A methionine in the C-terminal tail of the target, a pentapeptide repeat domain protein from Hyphomonas, offers a greasy foothold beside loops rich in polar and aromatic side chains. All structures here are predictions, and every effect on binding is computed from them rather than measured.

Target: MDTLATETGAPAGAGGPERLIEGRDFHGADLRDQDFAGVRFRNCELRGARLDWANLAGACLNHARLLNASMTHAHLRGASMKGTNLRLAKLAQANLAGADMTGANLWQADLSGANLCGATCLWGDIAKACFAGALYDDATQLPPGFHPEAEGMIRFDMPRA

Starting binder, an 88-residue minibinder: MDEEINKKLEEGFKAAVEILEAESDKIPEEGKEYVKEMKKRIKKYSLKEKYKTLQDLKGIIFEYTDGSLNKEKKELMFKIIEEIKAYE

Folding the sequences together gives this model.
Amino acid sequence: MDTLATETGAPAGAGGPERLIEGRDFHGADLRDQDFAGVRFRNCELRGARLDWANLAGACLNHARLLNASMTHAHLRGASMKGTNLRLAKLAQANLAGADMTGANLWQADLSGANLCGATCLWGDIAKACFAGALYDDATQLPPGFHPEAEGMIRFDMPRA
Amino acid sequence: MDEEINKKLEEGFKAAVEILEAESDKIPEEGKEYVKEMKKRIKKYSLKEKYKTLQDLKGIIFEYTDGSLNKEKKELMFKIIEEIKAYE
Repeated sequence: MDTLATETGAPAGAGGPERLIEGRDFHGADLRDQDFAGVRFRNCELRGARLDWANLAGACLNHARLLNASMTHAHLRGASMKGTNLRLAKLAQANLAGADMTGANLWQADLSGANLCGATCLWGDIAKACFAGALYDDATQLPPGFHPEAEGMIRFDMPRA
Repeated sequence: MDEEINKKLEEGFKAAVEILEAESDKIPEEGKEYVKEMKKRIKKYSLKEKYKTLQDLKGIIFEYTDGSLNKEKKELMFKIIEEIKAYE
């Protein structure tokens, strides 16, 4: 139910124009290293897309179809990923700090080593997802009954001098 | 064995420090202070303390820096951490 109107504050604060990509078919596309910061993906097919190392900071991927997409090392800080289909997605070492993943489907997704500090991790289906080595902190919102360290996640605190 | 591990840790520190200095405008002041004090004291750290320090630096880099910058140094640092993890 989230609309693009709910994201008007995040990329606008950077002073850039609104970036919208609509109705594009990126199935299996090579999008590695691309700069999509602040982009809203509306009605785009992203199944199997290769987004490794892509800049998706502040992007809106709400309800996006990212089944089996590869986003290793992708930069997703502050991205909106509400209700996103991430089944079988590869997010190893991705930076998801502050991302909103409410209702995202992570069935068999790989988030090993990802940064989830400050993220809203009120996920939908997480069966068979891997979180080994992923970072979290006090600001990370986790589902009731989820035990991050039992899943192999590591608590990150800013180290003191 | 310890000398080999220490050498890898120092390679990791060099990579991490270079990344943090290149993007220092993105690092919170407490993170910058941590790096400054760490650089003064690192030679006195035990191997266990050095490994913990490298993981802390990874965390700061991961949290605050632009992932598209310094990709090769970031890959080297991540690789070193994983190689040394096998000794725990």

Initially, binder helices 2 and 3 meet the tail around target M158, helix 3 also crosses target N95 and N115, and helix 4 lies against target W53 and H73. Every substitution is made in the binder and compared with the baseline, the best design so far.

## Design 1

E63R with F78L leaves predicted affinity about the same. In helix 3, R63 replaces a like-charge approach to target D137 with a salt bridge and packs on target C117 and F156, but loses the hydrogen bond to target N115. In helix 4, L78 only grazes target H73, where phenylalanine packed. Gains and losses may cancel, and the baseline stays.

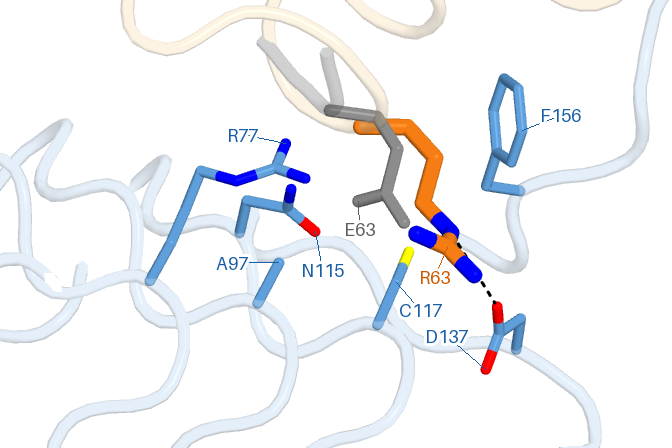
E63R near target R77, N115, D137 and F156, with the old side chain gray, the new one orange and target residues blue. In every panel, a dashed line is a polar contact in that particular model; the discussion ignores those that don't recur across predictions.

## Design 2

With F62M and K74Q, the modelled interaction gets stronger. Flexible M62 gives up packing on target A94 and G113, but adds a backbone hydrogen bond to target R77. Q74, in helix 4, packs on target W53, whereas lysine had no steady partner. Binder I60 also reaches target F156. Either substitution could be responsible, and both enter the baseline.

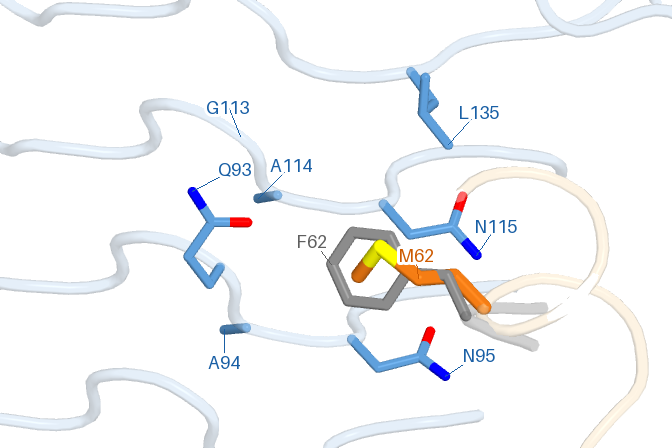
F62M beside target Q93, N95, A114 and N115.

## Design 3

E75R plus K85V leaves computed binding essentially level. R75 still packs on target W53 and forms a salt bridge with target D33, but binder K71 loses its contacts with those same residues, suggesting a mere handover. Position 85 hardly engages the target either way. Neither substitution is kept.

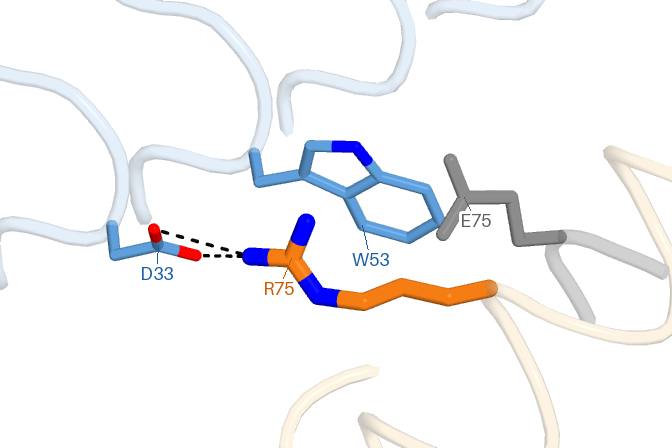
E75R with target D33 and W53.

## Design 4

Combining E30K, D56S, Q74K and E82K makes predicted affinity far lower. Previously, E30 packed on target M158, D56 on P159 and Q74 on W53, while E82 hydrogen-bonded to target Q93. The variant has no reliable placement, so no single substitution can be blamed. The baseline stands.

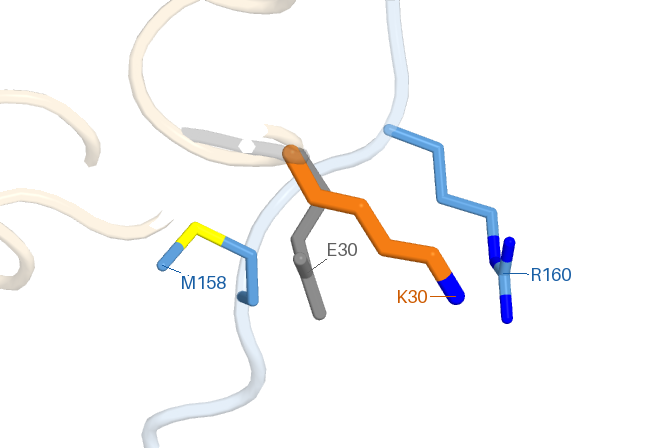
E30K near target M158 and R160, laid onto the baseline pose.

## Design 5

M62Q together with E63Q is disfavored by the calculation. Q62 loses packing on target Q93 and A114 and the backbone bond to target R77. Q63 loses its own bond to R77 and its packing on target F156. A polar amide may fill methionine's place poorly, though the pair is not separated here. Both are dropped.

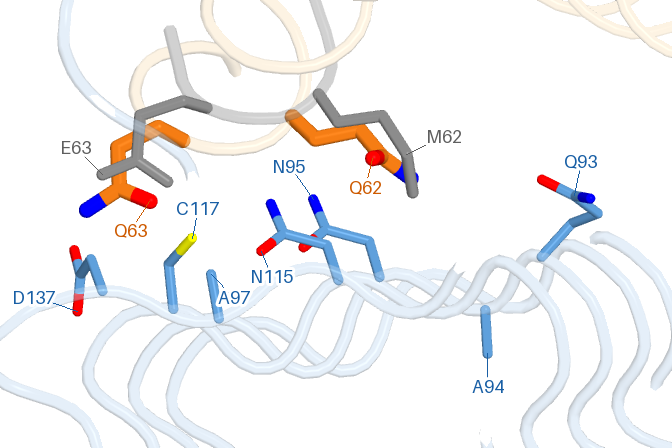
M62Q and E63Q near target Q93, N95, N115 and D137.

## Design 6

When G31D accompanies M62Q, computed binding goes down sharply. No dependable pose emerges, and the baseline is retained. G31, in helix 2, lay just within reach of target M158. Since the preceding design still docked with Q62, suspicion falls on the charged side chain added near the tail.

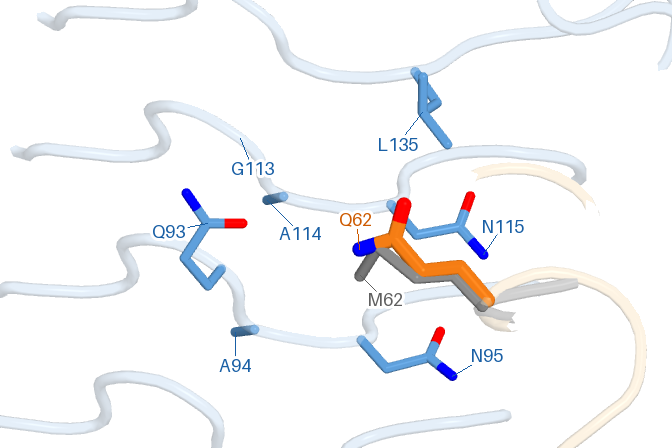
M62Q near target Q93, N95 and N115, superimposed on the baseline pose.

## Design 7

E63W and Y64L make the modelled interaction weaker. W63 adds packing on target C117, and L64 still meets target M158. However, binder P28, Y34 and I60 lose their packing on target M158, R160 and F156, respectively. Reshaping helix 3 may unsettle the fit around the tail, and the pair is discarded.

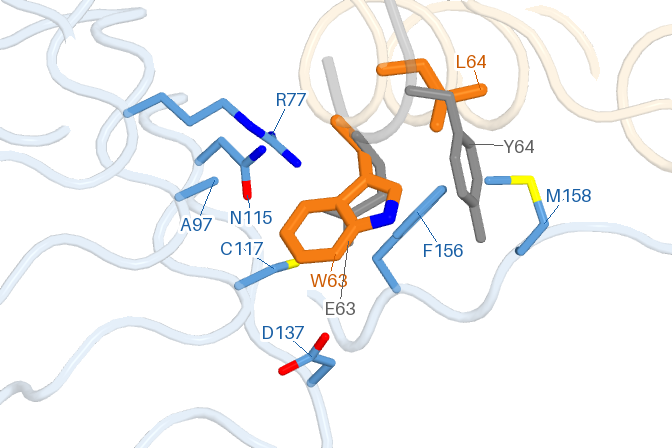
E63W and Y64L beside target C117, F156 and M158.

## Design 8

E37K has no appreciable effect on predicted affinity. Lysine packs on target A161 as glutamate did, so this helix 2 contact seems indifferent to the sign of the charge. The baseline keeps E37.

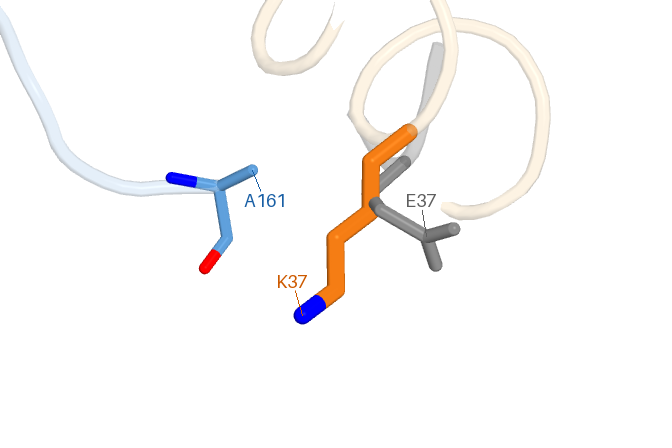
E37K next to target A161.

## Design 9

Y34D is heavily disfavored by the calculation. The helix 2 tyrosine packed on target P159 and R160, and with aspartate the binder finds no convincing pose. A short carboxylate probably cannot replace a broad ring against proline, even with an arginine nearby. Y34 stays.

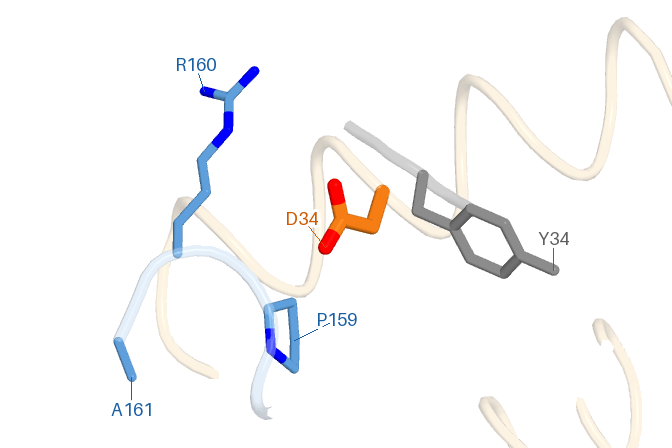
Y34D with target P159, R160 and A161.

## Design 10

With G31E alone, computed binding goes down steeply. The complex cannot be placed with confidence, echoing the design containing G31D. Glycine made only glancing contact with target M158, but may leave room that an acidic side chain would crowd. The baseline retains it.

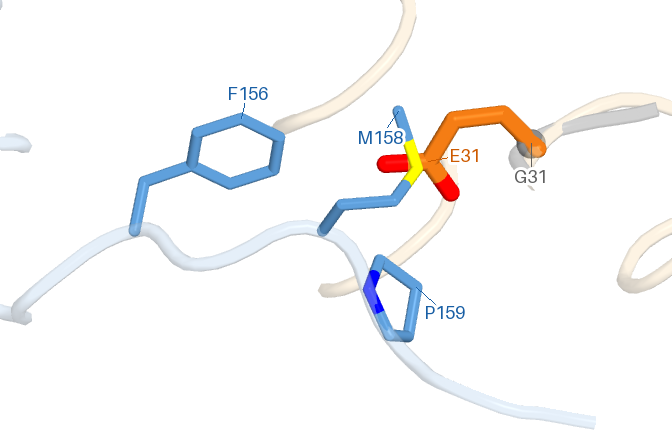
G31E near target F156, M158 and P159, overlaid on the baseline pose.

## Design 11

D56K paired with M62F makes the modelled interaction much weaker. No trustworthy pose remains, and neither is adopted. The starting binder accommodated F62, so the likelier cause is replacing helix 3's D56, which packed on target P159, with a longer, oppositely charged residue.

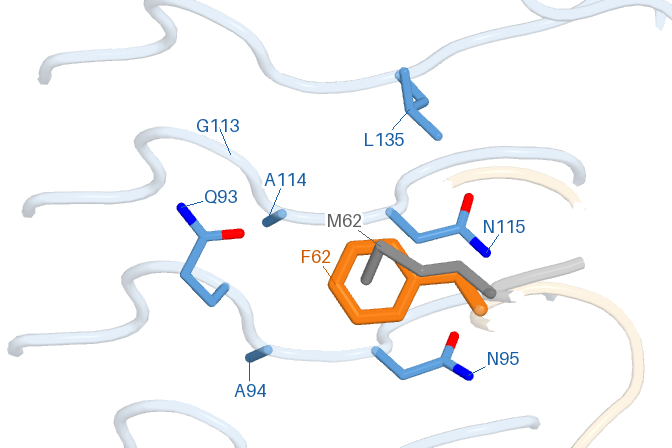
M62F near target Q93, N95, A114 and N115.

## Design 12

For Q55R, predicted affinity is higher. Glutamine in helix 3 only brushed target I154, whereas arginine packs against it, plausibly helped by its greater reach. Binder E75 also gains packing on target H73. R55 joins the baseline.

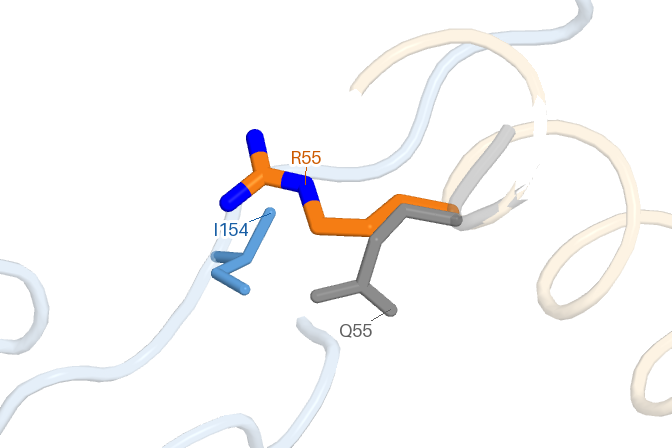
Q55R beside target I154.

## Design 13

M62R with E75K sends computed binding far down. M62 packed on target N95 and N115, while E75 hydrogen-bonded to target W53 and packed on it and H73. The variant's pose is too uncertain to show which change matters, although R75 was tolerated earlier, making R62 the stronger suspect. The baseline is unchanged.

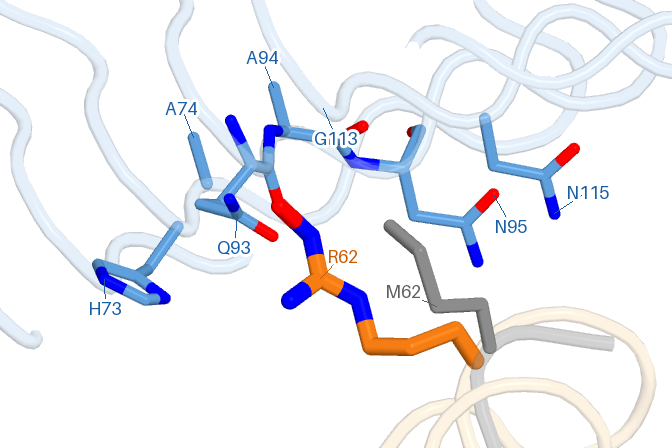
M62R among target H73, Q93, N95 and N115.

## Design 14

On introducing S68P, the modelled interaction gets weaker. Serine, in the loop after helix 3, had no steady target contact, and proline merely skims target H75. The backbone bond to H75 shifts from binder D66 to G67, and binder M62 and E75 lose packing on target N95 and H73, respectively. Proline's rigidity may distort the loop, and S68 is retained.

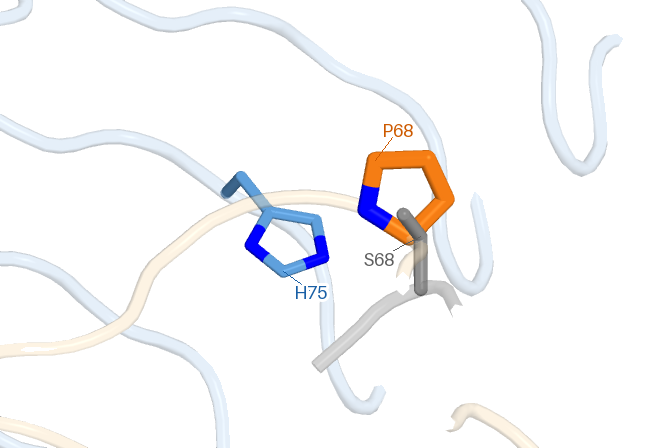
S68P near target H75.

## Design 15

The R55K and F78M combination is strongly disfavored by the calculation. It alters the side chain resting on target I154 and removes the ring against target H73 and Q93. No credible pose results, and the contacts do not explain so large an effect from fairly conservative changes. Both are set aside.

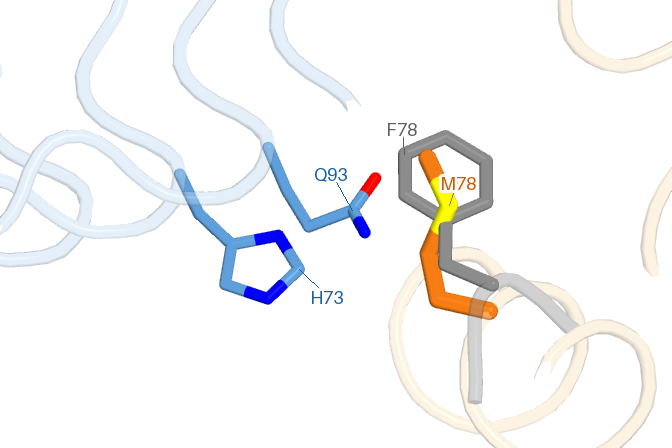
F78M with target H73 and Q93.

## Design 16

With G59A, E63M, Y64F and L69K, predicted affinity is lower. A59 gains packing on target F156, F64 still meets target M158, and loop position 69 remains unengaged. M63 keeps its packing but loses the hydrogen bond to target N115. Binder R55 also leaves target I154, and binder K58 loses its bond to the target G113 backbone. These losses may outweigh the added packing, and nothing is carried forward.

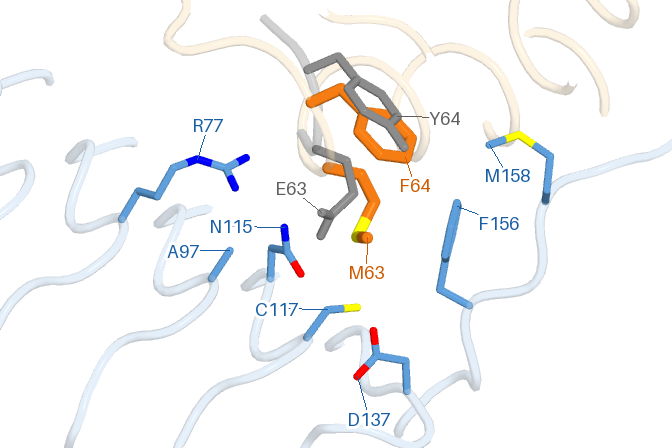
E63M and Y64F near target N115, C117, F156 and M158.

## Design 17

After D2N, I42F, E63Q and D66N, computed binding goes up. Positions 2 and 42 make no steady target contact. Q63 preserves glutamate's hydrogen bonds to target R77 and N115 and its packing, while N66 keeps the backbone bond to target H75. Binder Y34 gains target A161, and binder M62 loses packing on target N95. Removing negative charge, notably near target D137, may help, but the contacts do not settle the cause. All four are kept.

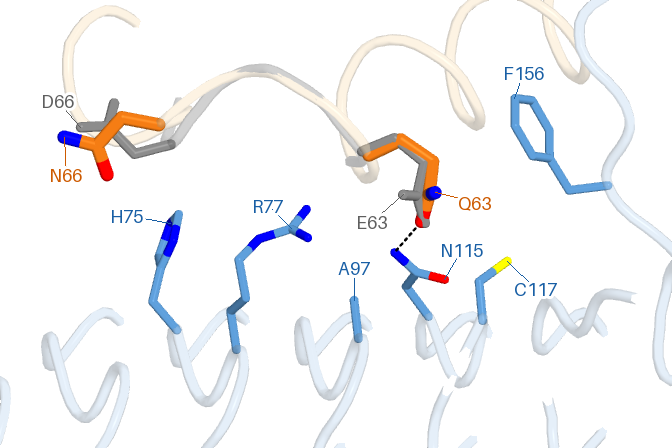
E63Q and D66N with target H75, R77, N115 and F156.

## Final design and target preferences

Design 17 is the best overall, with a confidently modelled interface and far higher predicted affinity than the start. It carries D2N, I42F, Q55R, F62M, E63Q, D66N and K74Q.

Final binder: MNEEINKKLEEGFKAAVEILEAESDKIPEEGKEYVKEMKKRFKKYSLKEKYKTLRDLKGIIMQYTNGSLNKEKQELMFKIIEEIKAYE

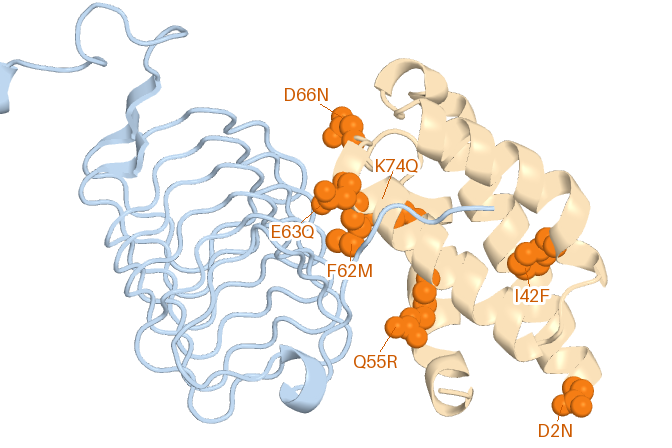
The final complex, with the target pale blue, the binder pale orange and side chains that differ from the start as orange spheres.

The predictions favor close packing around the target's tail, from I154 to A161. This comes from the binder's aromatic Y34, hydrophobic I60 and long R55, with Y64 and D56 alongside and glycine left at 31. Across target R77, N95 and N115, they favor flexible, nonpolar methionine at binder position 62 and a hydrogen-bonding residue such as glutamine at 63. Binder K71, Q74, E75 and F78 supply polar and aromatic contacts around target D33, W53 and H73.

The clearest things to avoid, by calculation, are acidic residues at binder positions 31 and 34 and proline at 68. Polar or charged residues at 62 and replacements of D56 also look unfavorable, though they appear only in combinations. Neither design that adds a new salt bridge raises predicted affinity.